Side-chain swaps in a nanobody against a Flavobacteriales nucleotidyltransferase domain

The target is a nucleotidyltransferase domain-containing protein from Flavobacteriales: MLKNLIAKDREGFKHLCETHEVASLHAFGSSVAGDFNESSDVDLIVDFKAKDPLRFGELMLALWDKLEGFFGRKVDLLTLRSVKNPVMLSEIDRTKLLVYDGSQAQVLV

The starting nanobody, numbered sequentially along its chain like the target, is: QVQLQESGGGLVQPGGSLRLSCAASGSFRGVNDVGWYRQDPGKGRELVALIDIDDDPYYAGSVKGRFTISRDNAKNTVYLEMSSLKPEDTAVYYCNAFITLYDGKLRPFWGQGTQVTVSS

Computed backbone of the complex, before any changes:
């Protein structure tokens, strides 16, 4: 379960999200349900507090690298604007689970 | 299976111009956001220009008005036209692209870099 990976170092996860100005982080797809296992990618969708597109782009790449280090596996990190496929948007909306809330600097799993 | 190849770097005098290219090749559904980063030895990479999926360009203040990013979607190629070059623009320039693979997943890729040297 994804929550078990986060629970191994909740304060490290919180710090990682804080230092990258994360406004919200959601898990979705197989990361929330199904048979998540050691070979599964971690599927995440992020929004940042920064709205400047260059800062957003810098944070996206930096966070992506740090999340792969944290989870020890591939992370599929998305933003809503990067997803053009309406079937994928519907799946995200149906399955997404908030794991970090930046307004309260709070890990929610 | 996905490769980014930068080209167009070189040696130029202050005030000169160069055009960098970043070509994506291999097996993928599409190219999303593309950014140009630059790096001095021993330092982190600085994002200087970004073109998003809607072809909207964005620039760092240090290059605004001098650099122009553009995309040719038919060739899967992004360009950085650099003008009024200054010695402080000397760096290795890296292309970073977010690419949608055939499994629908979005992944970042980096090129190997191209050297730009502006002689003082």
């Amino acid at each position: 379960m994804l929550k078990n990976l986060i629970a191994k170092d909740r304060e490290g996860f919180k710090h990682l999200c804080e230092t990258h100005e994360v406004a919200s982080l959601h898990a979705f797809g197989s990361s929330v349900a199904g048979d998540f296992n050691e070979s599964s990618d971690v599927d995440l969708i992020v929004d940042f507090k920064a709205k400047d597109p260059l800062r957003f782009g810098e944070l996206m790449l930096a966070l992506w690298d740090k999340l792969e280090g944290f989870f020890g596996r591939k992370v599929d990190l998305l933003t809503l604007r990067s997803v053009k496929n309406p079937v994928m948007l519907s799946e995200i909306d149906r399955t997404k689970l908030l794991v970090y809330d930046g307004s309260q600097a709070q890990v929610l799993v | 299976q996905v490769q980014l190849q930068e080209s167009g770097g070189g040696l130029v005098q202050p005030g000169g111009s160069l055009r960098l290219s970043c070509a994506a090749s291999g097996s993928f559904r599409g190219v999303n956001d593309v950014g140009w980063y630059r790096q001095d030895p021993g330092k982190g990479r600085e994002l200087v220009a970004l073109i998003d999926i809607d072809d909207d360009p964005y620039y760092a203040g240090s290059v605004k008005g001098r650099f122009t990013i553009s995309r040719d979607n038919a060739k899967n190629t992004v360009y950085l036209e650099m003008s009024s070059l200054k010695p402080e623009d000397t760096a290795v320039y890296y292309c970073n692209a977010f690419i949608t693979l055939y499994d629908g997943k979005l992944r970042p890729f980096w090129g190997q870099g191209t050297q730009v040297t502006v002689s003082s």

All structures and effects described here come from computation, and none from experiment.

The first variant makes the swaps I53P, D54N and F98Y, and it scores far below the starting design, which remains the reference. In the reference, CDR2 holds the target's Lys84 through a contact from Ile53 and a salt bridge from Asp54, while Phe98 in CDR3 rests on the target's Met60, Leu61 and Trp64. The variant has no reliable predicted pose. Removing a paired charge and bringing a hydroxyl to a hydrophobic patch could both contribute.

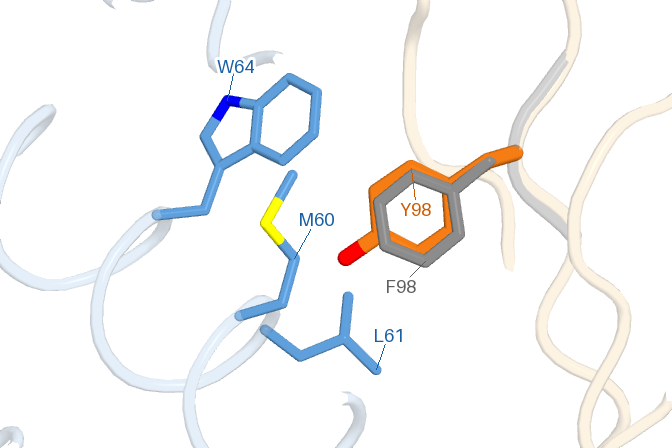
F98Y is overlaid on the reference pose near the target's Met60, Leu61 and Trp64, with the old side chain gray, the new one orange and target residues blue. Here and below, any dashes link polar atoms that lie close in one sampled model; the text follows the consensus of the predictions, so the two can differ.

With Y58F, F98Y and L106F, the next variant is far inferior by the score. In the reference, Tyr58 of CDR2 lies against the target's Pro53 and Leu54, and Leu106 of CDR3 against the target's Leu78. These swaps look conservative, yet the binder can no longer be placed with confidence, and no single cause can be picked out.

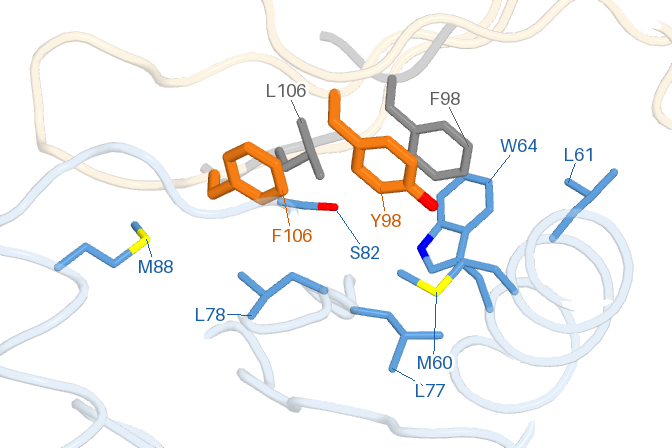
L106F and F98Y are shown with the target's Met60, Leu61, Trp64 and Leu78.

Y58D with K105R scores below the reference. Aspartate puts a charge where a ring covered the target's nonpolar Pro53 and Leu54. Arginine keeps the charge of CDR3's Lys105, which bridges to the target's Asp41 and Asp76, but has a broader tip. The pose is uncertain, so whether those bridges survive is unknown.

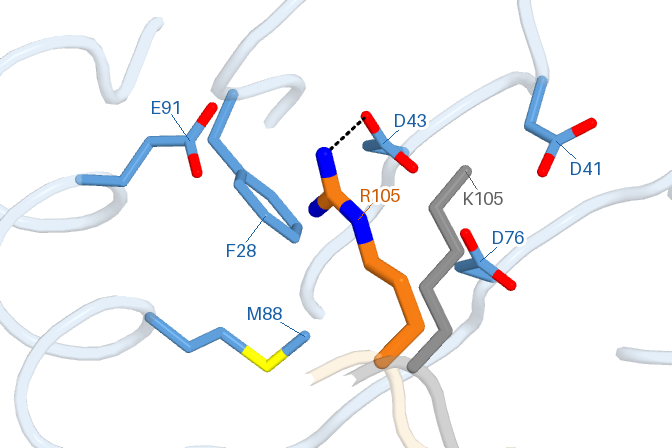
K105R is shown near the target's Asp41, Asp43 and Asp76.

Combining D54Q, Y58L and F98S puts the score far below the reference, again without a dependable pose. The binder gives up the charge that paired with the target's Lys84 and two aromatic rings. Serine in particular seems too small and polar to cover the target's Met60, Leu61 and Trp64.

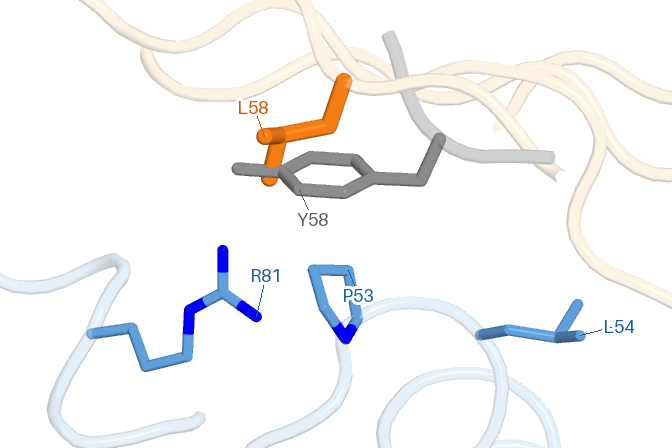
Y58L is shown beside the target's Pro53, Leu54 and Arg81.

The pair I53Y and K105N is far inferior by the score. A large ring replaces the isoleucine next to the target's Lys84, and neutral asparagine cannot form the lysine's salt bridges to the target's Asp41 and Asp76. Either could explain why no convincing complex emerges.

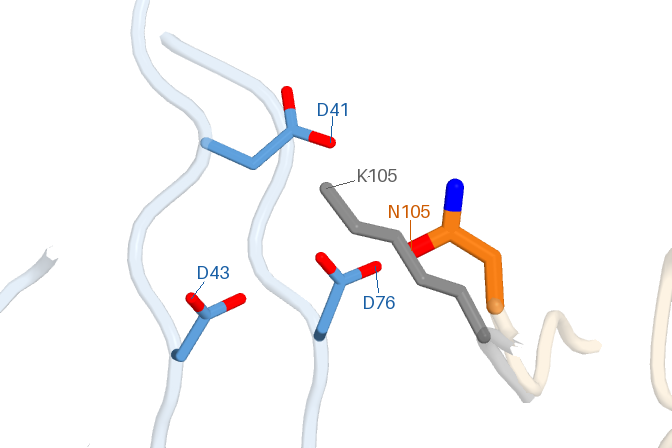
K105N is overlaid on the reference pose by the target's Asp41, Asp43 and Asp76.

A variant carrying D52Y and Y58F scores far below the reference. The binder's Asp52, in CDR2, only grazes the target's Arg81, but tyrosine removes a complementary charge there and adds bulk. Phenylalanine at 58 drops just a hydroxyl. With the pose unresolved, the two effects cannot be separated.

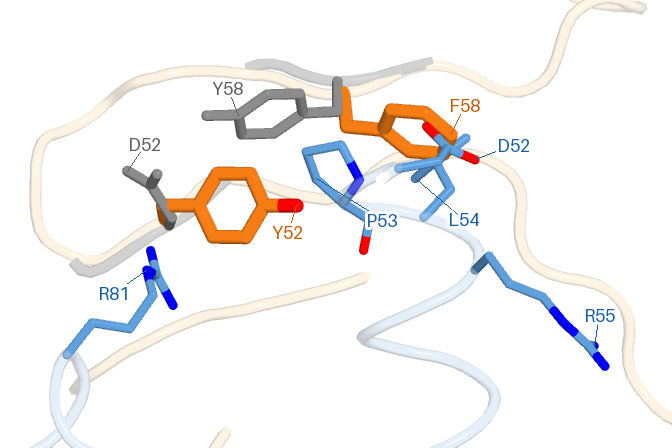
Y58F and D52Y are overlaid on the reference pose near the target's Pro53, Leu54 and Arg81.

Next come I53F, Y59R and R107P, which together score far below the reference and yield no trustworthy pose. Ile53 touched the target's Lys84, while neighboring CDR2 residue Tyr59 hardly reached the target's Leu54. Arg107 in CDR3 bridged to the target's Asp41 and Asp76, despite the like charge of its Lys74 nearby. Proline removes that pairing and constrains the backbone, a plausible source of the loss.

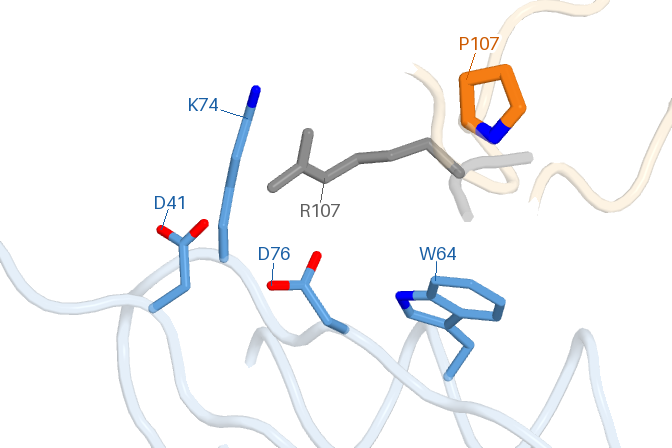
R107P is overlaid on the reference pose near the target's Asp41, Lys74 and Asp76.

By the score, N96S with P108L is far inferior. Both CDR3 residues lie against the target's Leu61 in the reference, and Pro108 also meets the target's Trp64. Serine shortens one side chain, and leucine gives up a rigid ring that may help shape the loop. The variant's placement is too uncertain to show new contacts.

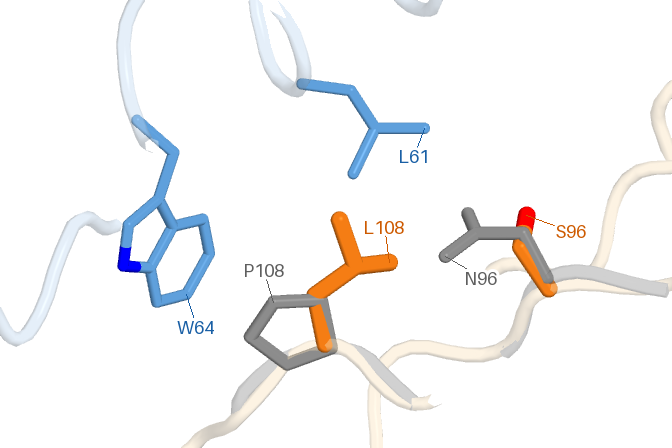
P108L and N96S are overlaid on the reference pose at the target's Leu61 and Trp64.

The variant with G30R, I53L and L106Q scores above the reference and takes its place. Gly30 in CDR1 had no steady contact, whereas Arg30 hydrogen-bonds to the backbone of the target's Ser82 and lies along its Lys84. Leu53 shifts from the target's Lys84 to Arg81, and Gln106 keeps the contact with the target's Leu78. Elsewhere, framework Leu47 leaves the target's Gly57, and Lys105 bridges to the target's Asp43 and Asp76 in place of Asp41 and Asp76. The new reach from CDR1 may help, but the credit belongs to the set.

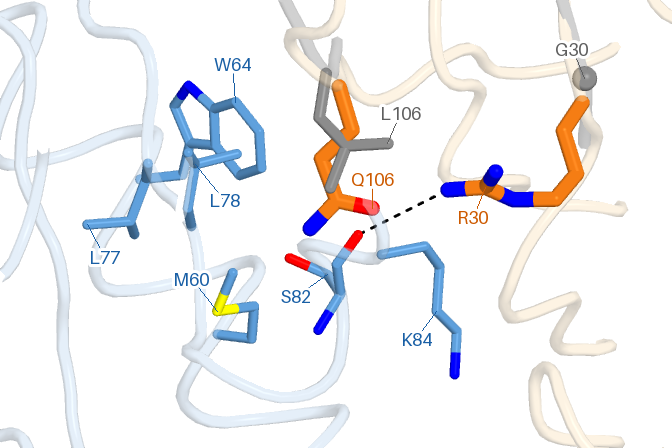
L106Q and G30R are shown with the target's Leu78, Ser82 and Lys84.

D33Y and K105R give a score below this new reference. In CDR1, Asp33 loses its salt bridge to the target's Arg81, and the tyrosine meets the target's Phe56 instead. Arg105 bridges to the target's Asp41 and Asp43 rather than Asp43 and Asp76. The binder's Asp54 picks up Arg81 and Gln106 gains a hydrogen bond to the backbone of the target's Leu77, but Pro108 comes off the target's Leu61. The new contacts apparently do not repay the lost ones.

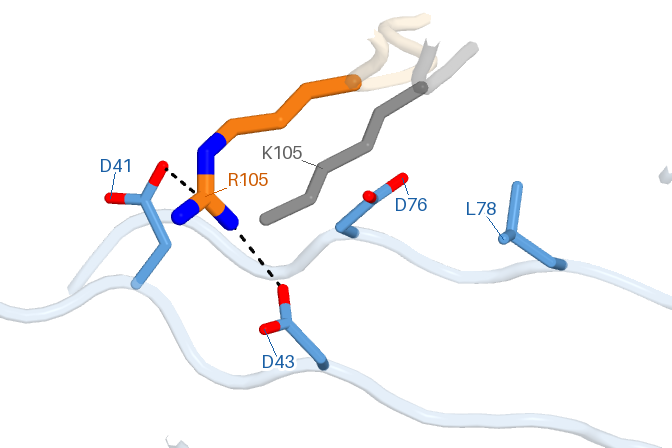
K105R is shown among the target's Asp41, Asp43, Asp76 and Leu78.

Swapping in R30Y and P108R sends the score far below the reference and leaves the pose in doubt. Tyrosine replaces the arginine that reached the target's Ser82 backbone. At 108, a long charged chain replaces the compact ring on the target's Leu61 and Trp64, probably a poor match for that hydrophobic surface.

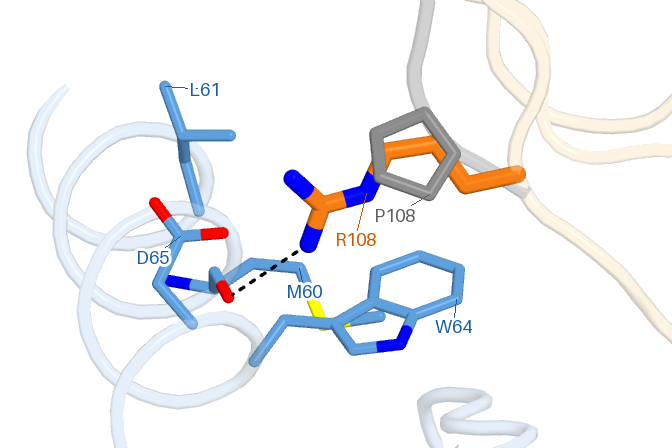
P108R is shown near the target's Met60, Leu61, Trp64 and Asp65.

The D54Y and Q106M variant is inferior by the score. Asp54 has no steady contact in this reference, and tyrosine only brushes the target's Arg81 and Lys84. Met106 touches the target's Ser82, where glutamine touched Leu78. Arg30 loses its hydrogen bond and sits close to the like charge of the target's Lys84, while Leu50 in CDR2 leaves the target's Leu54. Removing an acid from this positively charged neighborhood may be part of the cost.

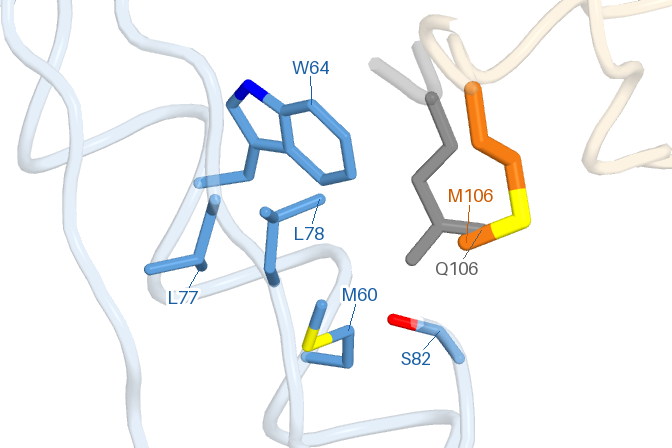
Q106M is shown with the target's Leu77, Leu78 and Ser82.

Together, L53N, Y58H and F98Y score below the reference. Asn53 moves from the target's Arg81 to Lys84. His58 keeps the target's Pro53 but loses Leu54, and Tyr98 keeps the target's Met60 and Trp64 but loses Leu61. Although Leu47 regains the target's Gly57, Pro108 also leaves Leu61 and Arg30 loses its hydrogen bond. The more polar rings seem to cover the target's leucines less well.

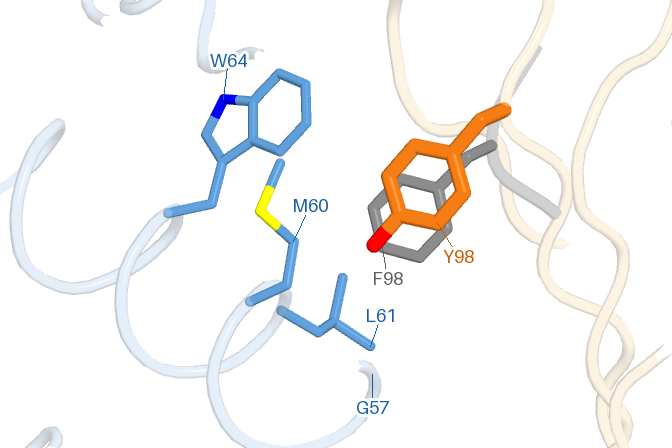
F98Y is shown with the target's Gly57, Met60, Leu61 and Trp64.

Another variant, with L53V, D54Y and K105R, is inferior by the score. Val53 touches the target's Lys84 instead of Arg81, Tyr54 only skims both, and Arg105 repeats the lysine's bridges to the target's Asp43 and Asp76. The binder's Asp52 gains a bridge to Arg81 and Leu47 meets the target's Gly57, but Leu50 and Pro108 lose the target's Leu54 and Leu61, respectively. Thinner hydrophobic contact may again be responsible.

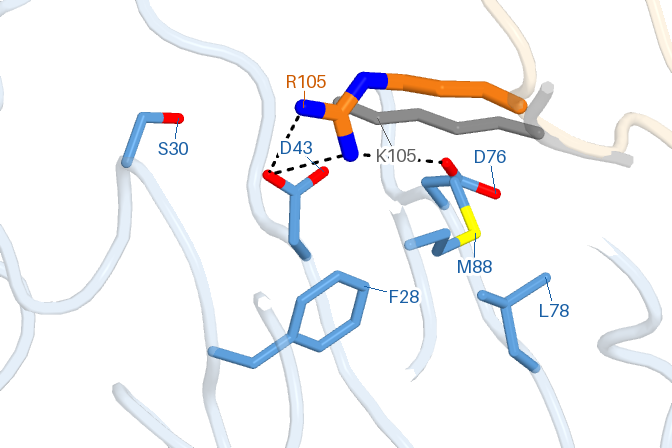
K105R is shown near the target's Asp43, Asp76 and Leu78.

V31I with F98W scores far above the reference and becomes the new one. Neither valine nor isoleucine at CDR1 position 31 makes a steady contact. Trp98 meets the same target residues as phenylalanine, Met60, Leu61 and Trp64, with a broader ring system. Leu47 recovers the target's Gly57, Lys105 bridges to the target's Asp41 again, and Gln106 hydrogen-bonds to the target's Leu77 backbone. Fuller coverage of the hydrophobic patch is a likely explanation, though an indirect effect of Ile31 cannot be excluded.

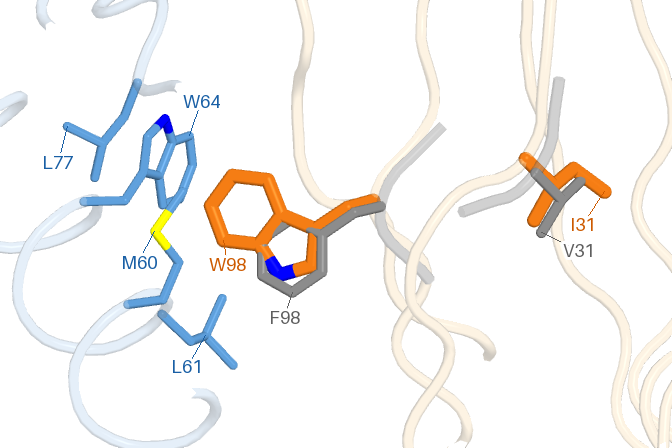
F98W and V31I are shown with the target's Met60, Leu61, Trp64 and Leu77.

The swaps D33T and K105E are far inferior by the score, and the model cannot settle on a pose. Threonine cannot keep Asp33's salt bridge to the target's Arg81. Glutamate reverses the charge facing the target's Asp41 and Asp76, so repulsion is expected where there was attraction.

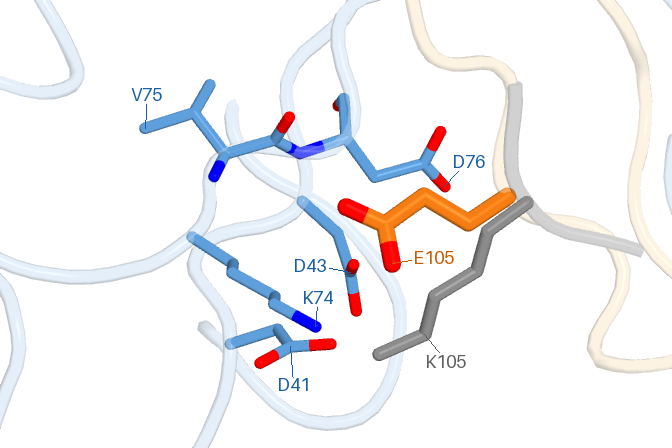
K105E is overlaid on the reference pose by the target's Asp41, Asp43 and Asp76.

With R30Q and P108L, the score lands far below the reference. Gln30 makes only glancing contact with the target's Ser82 and Lys84, without the arginine's hydrogen bond. Leu108 keeps the target's Trp64 but loses Leu61, as do the binder's Asn96 and Trp98, and Arg107 no longer rests against the target's Lys74. Losses this widespread suggest that proline helps seat the whole CDR3 loop, although the swap is not tested alone.

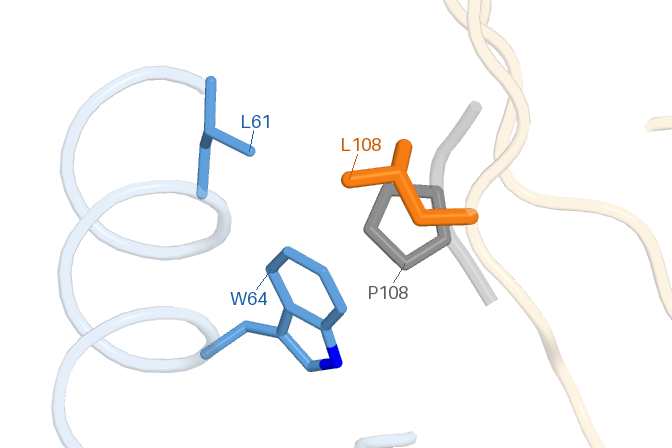
P108L is shown beside the target's Leu61 and Trp64.

Two adjacent CDR3 swaps, D103N and G104N, are superior by the score, and this variant becomes the reference. Position 103 has no steady contact before or after. Gly104 scarcely reached the target's Met88, but Asn104 has a side chain to lay against it. Gln106 exchanges its hydrogen bond to the target's Leu77 for bonds to the backbone and side chain of the target's Ser82, while Leu47 loses the target's Gly57. The added contacts may explain the gain, as may removing a negative charge from a loop that faces several aspartates.

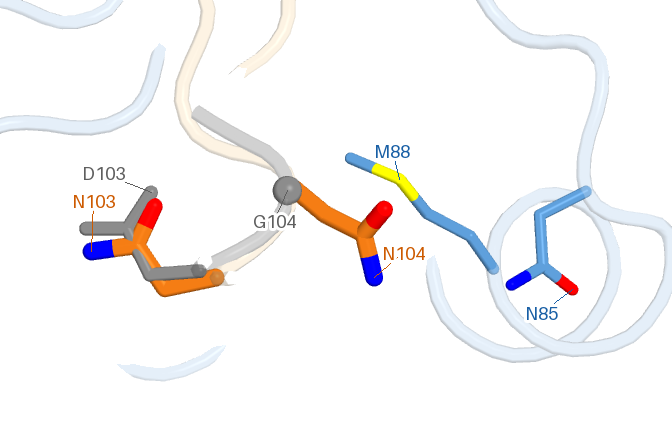
G104N and D103N are shown near the target's Asn85 and Met88.

A variant with N96W, N104F and R107Y scores below the reference. Despite its size, Trp96 hardly meets the target's Leu61, which framework Tyr37 also loses. Phe104 touches the target's Asn85 as well as Met88. Tyr107 lies along the target's Lys74, Val75 and Asp76 and hydrogen-bonds to its Asp41, but both of the arginine's salt bridges are gone. Gln106 switches from the target's Ser82 back to Leu77, and Leu47 regains the target's Gly57. The extra aromatic surface seems not to offset the lost charge pairing and Leu61 contacts.

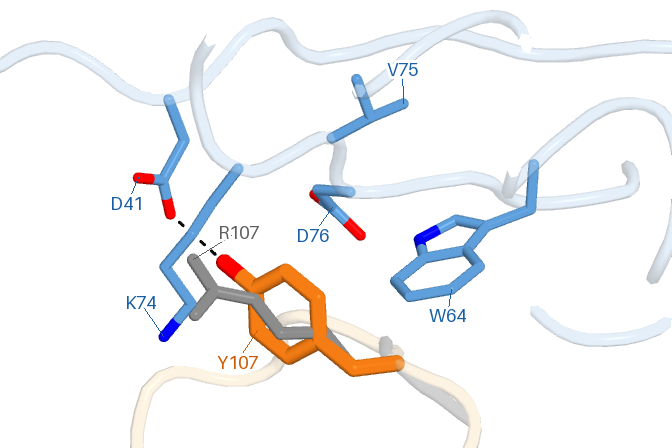
R107Y is shown with the target's Asp41, Lys74, Val75 and Asp76.

The best design overall carries G30R, V31I, I53L, F98W, D103N, G104N and L106Q. It scores far above the start and has a confidently predicted interface, though its real binding is unknown. Its sequence is: QVQLQESGGGLVQPGGSLRLSCAASGSFRRINDVGWYRQDPGKGRELVALIDLDDDPYYAGSVKGRFTISRDNAKNTVYLEMSSLKPEDTAVYYCNAWITLYNNKQRPFWGQGTQVTVSS

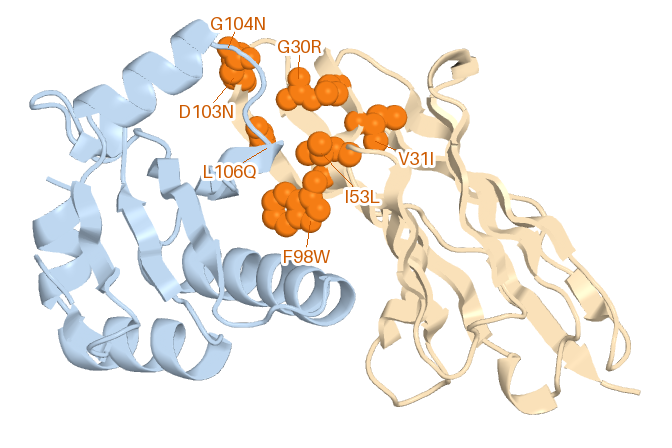
The whole final complex is shown with the target pale blue, the binder pale orange and the side chains that differ from the start as orange spheres.

The predictions favor a binder that covers the target's hydrophobic helical surface. Around the target's Met60, Leu61 and Trp64, that means a broad aromatic ring, Trp98, which also reaches the target's Leu77, supported by Pro108, Asn96 and framework Tyr37 and Trp110. Around the target's Pro53 and Leu54, it means keeping Leu47, Leu50 and Tyr58.

They also favor complementary charges: the binder's Lys105 and Arg107 facing the target's Asp41, Asp43 and Asp76, and the binder's Asp52 and Asp54 facing the target's Arg81, with Leu53 alongside. Arg30 and Gln106 supply long polar side chains that hydrogen-bond to the target's Ser82, and Asn104 adds contact with the target's Met88.

The predictions disfavor variants that replace Pro108 or Tyr58, put tyrosine or serine at 98, or remove the positive charge at 105 or 107, and even arginine at 105 appears only in lower-scoring variants. Because every swap came with others, these preferences are inferences from combinations rather than effects established for single residues.